The target is the signal recognition particle 9 kDa protein.

Target sequence: MPYYQTWEEFARAAEKLYLADPMKVRVVLKYRHCDGNLCIKVTDNAVCLQYKTDQAQDVKKIEKLHGKLMRLMVSKETHSGSMETD

Starting nanobody, numbered sequentially along the chain: QVQLVESGGGLVQPGGSLRLSCAASGFTFSSYDMNWVRQPPGKGLEWVSAIDYDGFILYYADSVEGRFTIIRDNDKKMVYLQMTSLKTEDTAVYYCARVEDIIKVLLGEGLDPEGQGTQVTVSS

Computed backbone of the complex, before any changes:
């Protein structure tokens, strides 16, 4: 799988993958201390989305994405279940 | 009183497998990110792996990715490290610890063992 060139494209793809089946998706990070290489992978074991950076601070972006995905999951359930049956 | 008790270490041949366990008590386990750190003989602490509070984000040092798997069970207040394809370089005392700042941990800082650790020896 190729690496996404921008965080924004990566995050959009990860959101789409997560919302399709939230229970199958996880984030795996690999960090190489000697040169600061950080590889971020979002996967459901069939699709693998990858982003690479030399900035350890980009861990904060994945934490922020995690929070967004949790909120979107709650919102999706609310719209599907309660709001649309009003 | 915060307690973290590591177990499951032992002597294993290269290529072998071990599963380390970390039993937690004395704090709200499900609110904390957790990590494994190790101390090879005669060396300082080395970060190995971390897992966020709900298990969604898994972190690995490049040297162990693909061979080690970090797992948590919030109901049992346990963290595990499933180790496979063990190498002599993996010989160390292994500790689990709470993560205060994941960025510092990745940079090799703030590695603060809280328990006695468990010895893993990989030797022919």
């Amino acid at each position: 799988m190729p690496y996404y060139q921008t965080w924004e494209e990566f995050a959009r793809a990860a959101e789409k993958l997560y919302l399709a089946d939230p229970m199958k998706v996880r984030v795996v990070l690999k960090y190489r201390h000697c040169d600061g290489n950080l590889c971020i992978k979002v996967t459901d074991n069939a699709v693998c989305l990858q982003y690479k950076t030399d900035q350890a601070q980009d861990v904060k972006k994945i934490e922020k994405l995690h929070g967004k995905l949790m909120r979107l999951m709650v919102s999706k359930e609310t719209h599907s279940g309660s709001m649309e049956t009003d | 009183q915060v307690q973290l008790v590591e177990s499951g270490g032992g002597l294993v041949q290269p290529g072998g497998s071990l599963r380390l366990s970390c039993a937690a008590s004395g704090f709200t386990f499900s609110s904390y990110d957790m990590n494994w750190v190790r101390q090879p003989p005669g060396k300082g602490l080395e970060w190995v792996s971390a897992i966020d509070y709900d298990g969604f984000i898994l972190y690995y040092a490049d040297s162990v990715e693909g061979r080690f798997t970090i797992i948590r069970d919030n109901d049992k207040k346990m963290v595990y490290l499933q180790m496979t394809s063990l190498k002599t370089e993996d010989t160390a005392v292994y500790y689990c610890a709470r993560v205060e700042d994941i960025i510092k941990v990745l940079l090799g800082e703030g590695l603060d063992p809280e328990g006695q650790g468990t010895q893993v020896t990989v030797s022919s």

All structures and binding effects here are computed, and none has been tested in an experiment.

The I102W mutant is predicted to bind far less strongly than the starting design. Binder I102 only grazes V59 and E63 on a target helix, and with tryptophan there, the nanobody has no reliable modeled position. The large ring may simply need more room than this spot offers.

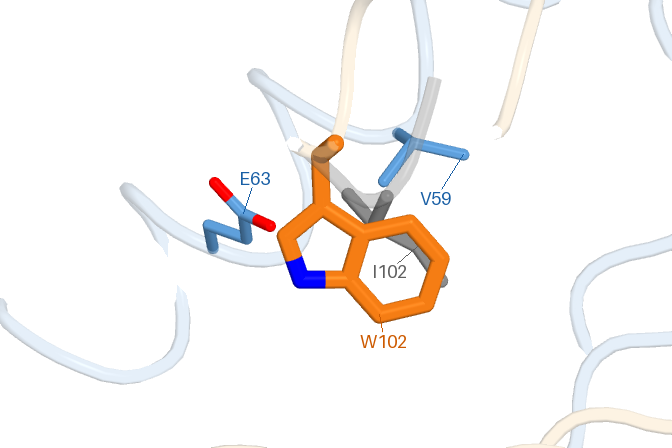
I102W laid onto the earlier pose, with the old side chain in gray, the new one in orange and target V59 and E63 in blue. These views use one predicted model apiece and draw its polar contacts as dashes; the text goes by what most predictions agree on, which may be fewer bonds.

Predicted binding by the I103L mutant surpasses that of the starting design. Isoleucine rests against Q57 and K60 of the target helix, and leucine, branching one carbon farther out, also reaches A56 and V59, suggesting a closer fit. Nearby, binder D101 gains a salt bridge to target K60, and binder L106 settles against target V59. This mutant becomes the running best.

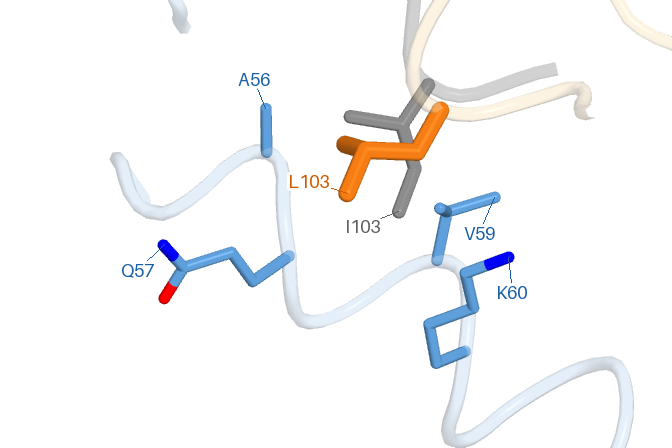
I103L with target A56, Q57, V59 and K60.

After D54M+Y59H, expected binding is sharply reduced. Binder D54 hydrogen-bonds to target H66, while binder Y59 lies against target L29 and V59. Methionine is a poor hydrogen-bond partner and histidine offers less hydrophobic surface, so either could explain why the mutant has no dependable pose.

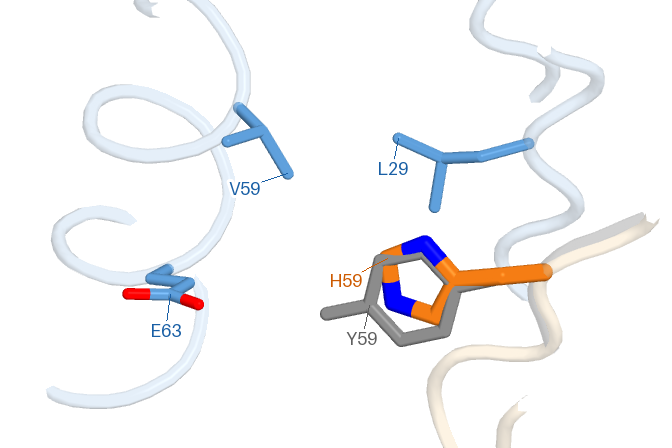
Y59H with target L29, V59 and E63.

The Y53L+L103G mutant is modeled to bind much more weakly than the running best. Binder Y53 leans on target H66, whereas leucine there finds no lasting partner. Glycine at 103 strips away the side chain that covered target A56, Q57, V59 and K60, leaving only a brush with V59. The nanobody shifts, plausibly because it loses support at both places.

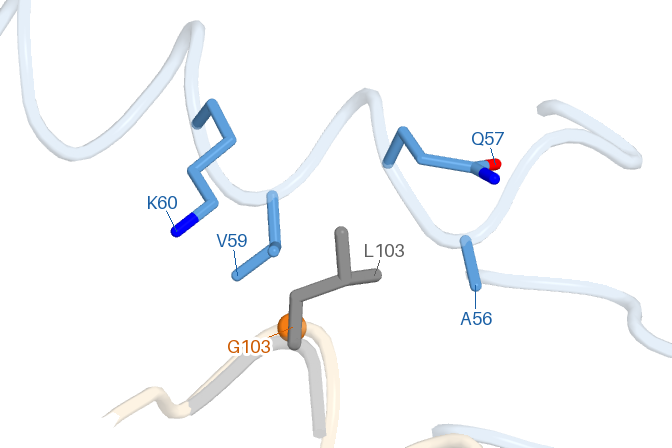
L103G with target A56, Q57, V59 and K60.

Computed binding by D101N+L103E falls far behind that of the running best, and no clear binding arrangement emerges. Asparagine lacks the charge for binder D101's salt bridge to target K60, and glutamate puts a charge where binder L103 supplied nonpolar packing against the helix. Either loss could be responsible.

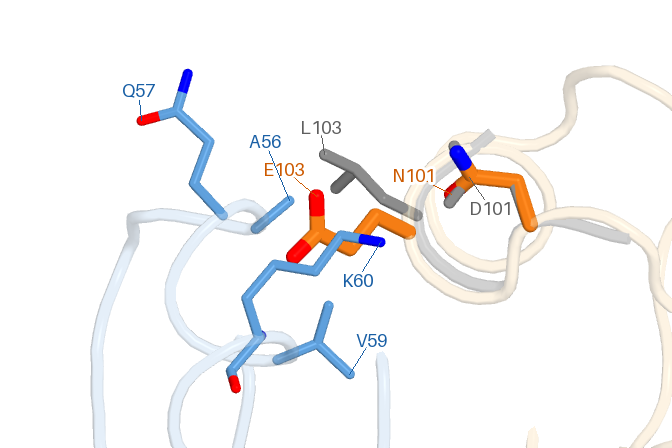
D101N+L103E laid onto the earlier pose, with target A56, Q57, V59 and K60.

With F56L+D101Q, predicted binding drops steeply. Binder F56 nestles among target Y18, V25, V27, H66 and L69, and its backbone hydrogen-bonds to that of V27. Leucine may fill this space less well, but glutamine also gives up the salt bridge to target K60, and the mutant's placement is too uncertain to say more.

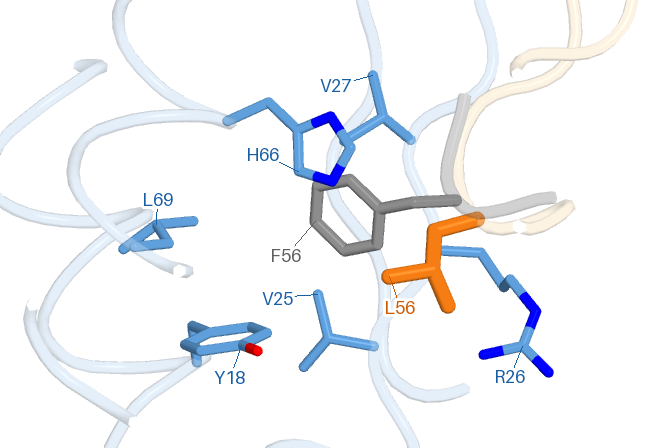
F56L laid onto the earlier pose, with target Y18, V25, V27, H66 and L69.

The F56H+D101Y mutant is expected to bind far less strongly, and it too lacks a trustworthy pose. Histidine keeps a ring at binder position 56, but a smaller, more polar one that may suit target V27 and L69 poorly. Tyrosine again removes the charge facing target K60, so the effects cannot be separated.

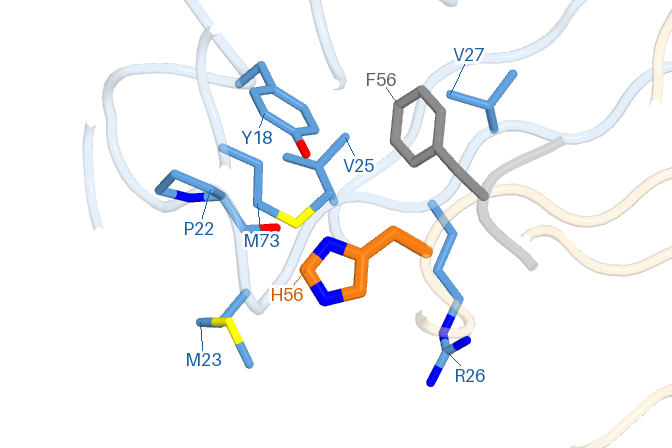
F56H with target Y18, P22, M23, V25, R26, V27 and M73.

Modeled binding by L58I+I102L trails the running best by a wide margin. Binder residue 58 keeps its backbone hydrogen bonds to target V27 and L29, and residue 102 still meets target V59. Elsewhere, binder W47 and L106 gain contacts with target H33, while binder F56 and Y59 lose their packing against target V25 and V59, respectively. These mixed changes do not readily explain so large a drop.

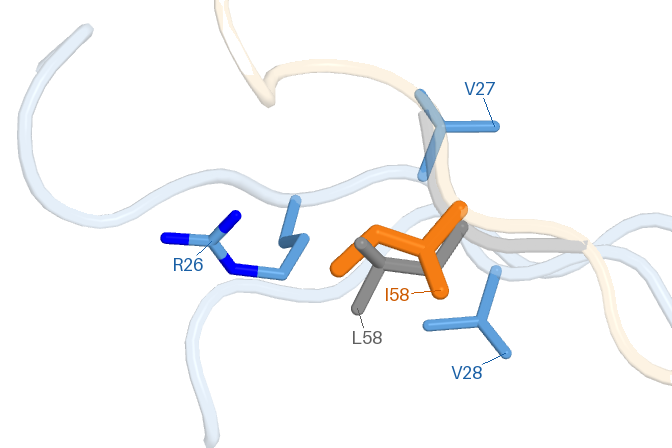
L58I with target R26, V27 and V28.

Following I57F+L103N, computed binding is greatly reduced, with no reliable pose. Binder I57 fits between target V27, I62 and H66, where phenylalanine may be too bulky. Asparagine at 103 is close to leucine in size but polar, and probably a poorer neighbor for target A56 and V59.

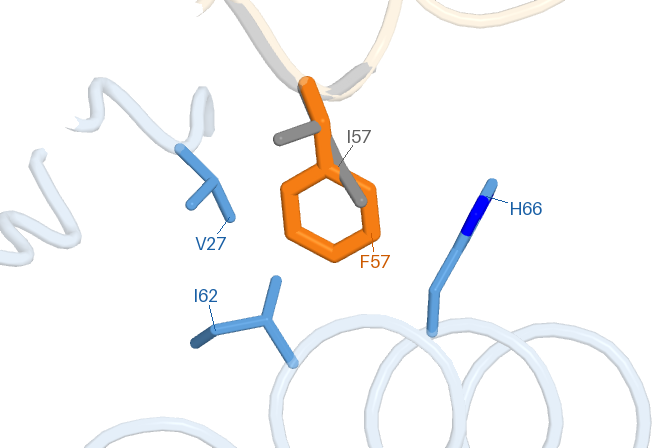
I57F laid onto the earlier pose, with target V27, I62 and H66.

The G55Q+Y59E mutant is predicted to bind much less strongly, and its position on the target is unresolved. Binder G55 only skims target R26, so has little contact to lose. Replacing binder Y59 with a carboxylate beside hydrophobic target L29 and V59 looks costly, though that substitution is not tested alone.

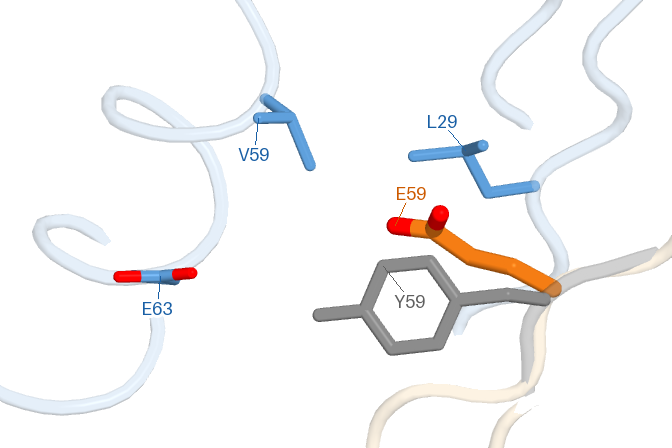
Y59E laid onto the earlier pose, with target L29, V59 and E63.

Expected binding by the L107Q mutant trails that of the running best. Both side chains make only glancing contact with target Y31, H33 and A56. A nonpolar residue may be preferable here, but the contacts do not account for the difference.

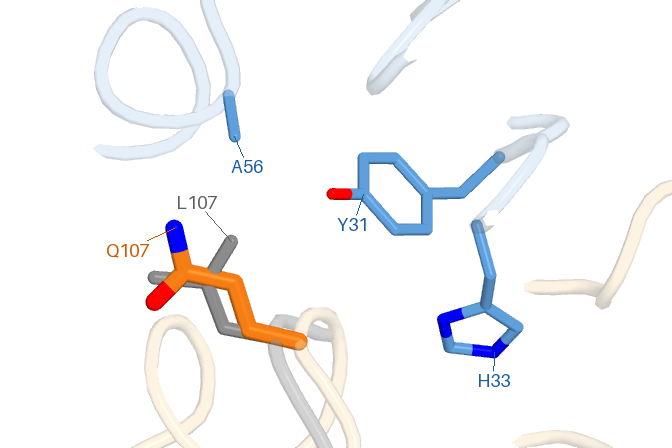
L107Q with target Y31, H33 and A56.

After L106I, modeled binding is essentially unchanged. Isoleucine sits against target Y31 and V59 as leucine does, suggesting that either hydrophobic shape fits. Binder L107 also gains packing against target Y31, without evident benefit. The running best still carries only I103L.

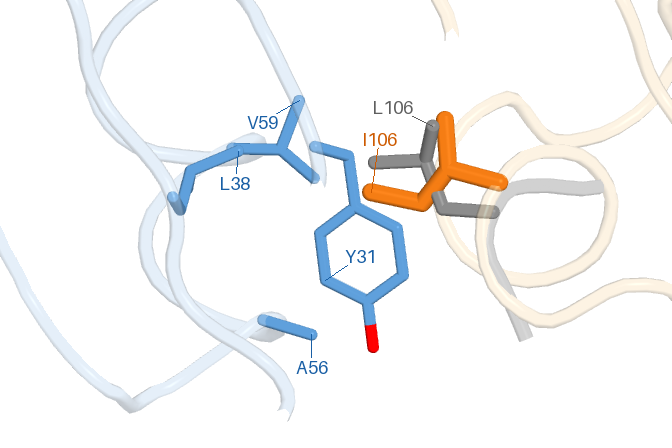
L106I with target Y31, L38, A56 and V59.

The F56D+Y59N mutant is computed to bind far more weakly, with no convincing fit to the target. The binder trades aromatic rings for short polar side chains, one of them charged. These would presumably pay to shed water while covering little of the hydrophobic surface around target V27 and L29.

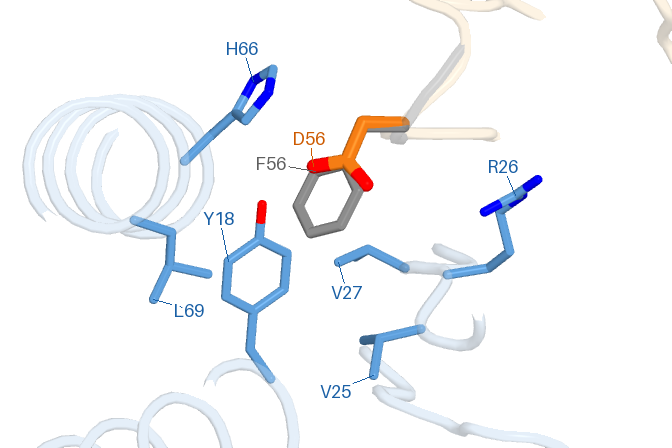
F56D laid onto the earlier pose, with target Y18, V25, V27, H66 and L69.

Predicted binding by F56V+Y59K lags far behind the running best, and the pose is again uncertain. Valine is hydrophobic but probably too short to span target Y18, V27 and L69 as phenylalanine does. Lysine, meanwhile, brings a charge to the position facing target L29 and V59.

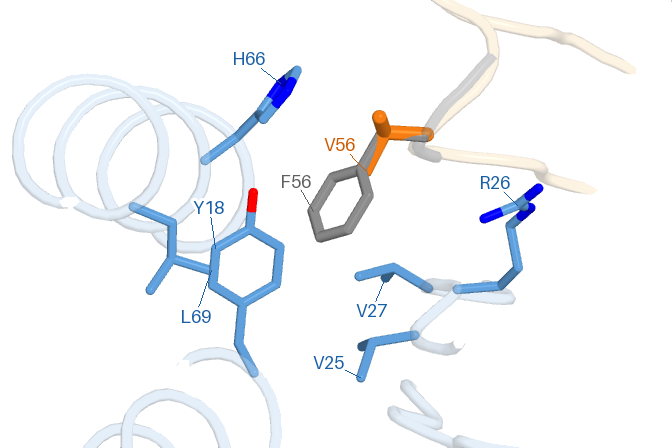
F56V laid onto the earlier pose, with target Y18, V25, V27, H66 and L69.

With G55R+V105A, expected binding improves. Binder G55 lightly brushes target R26, while arginine makes no consistent contact in this mutant, and neither valine nor alanine at 105 has a steady target partner. The contacts therefore leave the gain unexplained. Both substitutions join I103L in the running best.

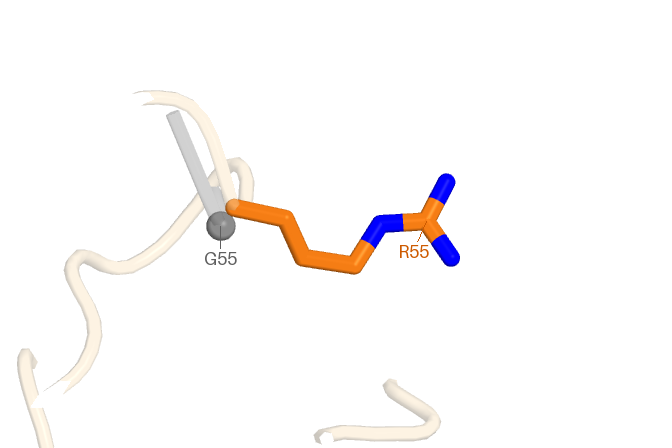
G55R, with no target residue close enough to be drawn.

The D52S+I102N mutant is predicted to bind more strongly than the running best. At binder position 102, packing against target V59 and E63 gives way to a hydrogen bond with E63, whose carboxylate is a natural partner for an amide. Serine at 52 loses aspartate's hydrogen bond to target H66 and only grazes it. Binder D33 also no longer sits close to target E63, which may ease repulsion, while binder F56 loses its packing against target R26. Neither substitution can take sole credit, and both are carried forward.

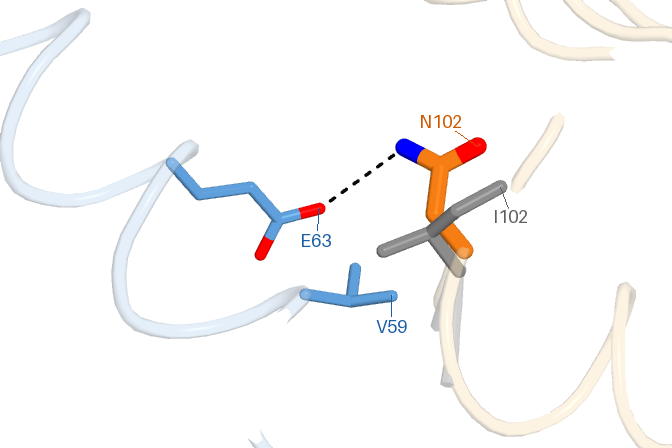
I102N with target V59 and E63.

Computed binding by D54S+I57L falls far short of the running best. Serine at binder position 54 keeps the hydrogen bond to target H66 and adds contact with target M70. Leucine at 57 stays against target H66 but exchanges V27 for Y18, while binder F56 loses its hold on target Y18, V25 and V27. Disturbing that ring is a plausible cause of the drop.

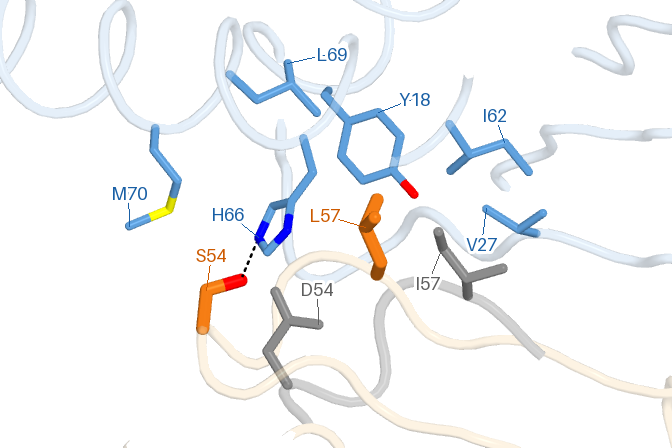
D54S+I57L with target Y18, V27, I62, H66, L69 and M70.

After Y53M, predicted binding stays about the same. Methionine gives up tyrosine's contact with target H66, while binder F56 regains packing against target R26. The ring at 53 thus seems dispensable in this background, hinting that L103G was the costlier half of Y53L+L103G. The running best keeps its tyrosine.

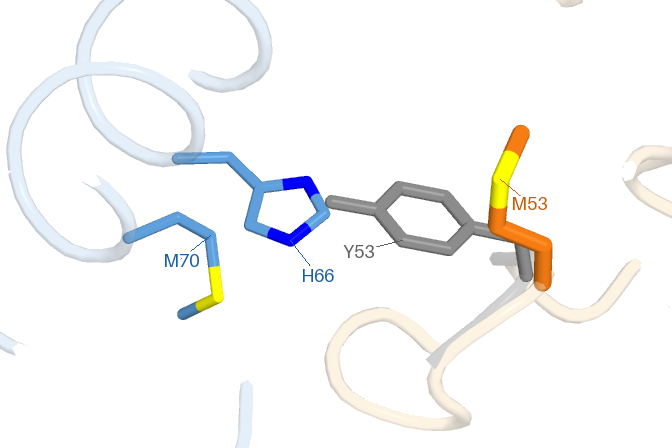
Y53M with target H66 and M70.

The best design overall carries D52S+G55R+I102N+I103L+V105A. It is predicted to bind far more strongly than the starting nanobody, and its interface is modeled with confidence.

Final sequence: QVQLVESGGGLVQPGGSLRLSCAASGFTFSSYDMNWVRQPPGKGLEWVSAISYDRFILYYADSVEGRFTIIRDNDKKMVYLQMTSLKTEDTAVYYCARVEDNLKALLGEGLDPEGQGTQVTVSS

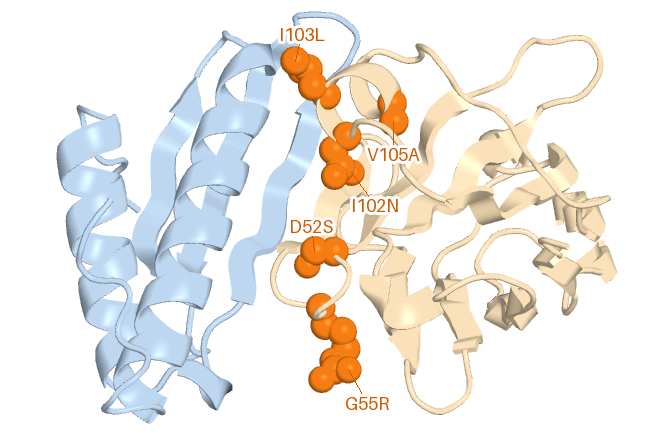
The final complex, with the target in pale blue, the binder in pale orange and the side chains that differ from the start as orange spheres.

Against this target, the predictions favor a binder that pairs with the target strand through backbone hydrogen bonds, from binder F56, L58 and Y60 to target V27, L29 and Y31. Binder D62 extends that pairing and adds a salt bridge to target K30. Hydrophobic side chains flank the paired strands: binder F56 among target Y18, V27 and L69, binder I57 against target V27 and H66, and binder Y59 over target L29.

Along the target helix, the predictions favor leucine at binder position 103, the only gain traced to a single substitution. They also support an acid at 101 for target K60, hydrogen-bonding side chains at 54 and 102 for target H66 and E63, leucine or isoleucine at 106, and leucine over glutamine at 107. Binder S52, R55 and A105 come with improved predictions but have no clear contact role.

The predictions argue against tryptophan at binder position 102, glycine or polar residues at 103, smaller or charged replacements for the rings at 56 and 59, and reshaping I57 or L58. Apart from the tryptophan, those warnings come from paired substitutions, so the cost of each alone remains an inference.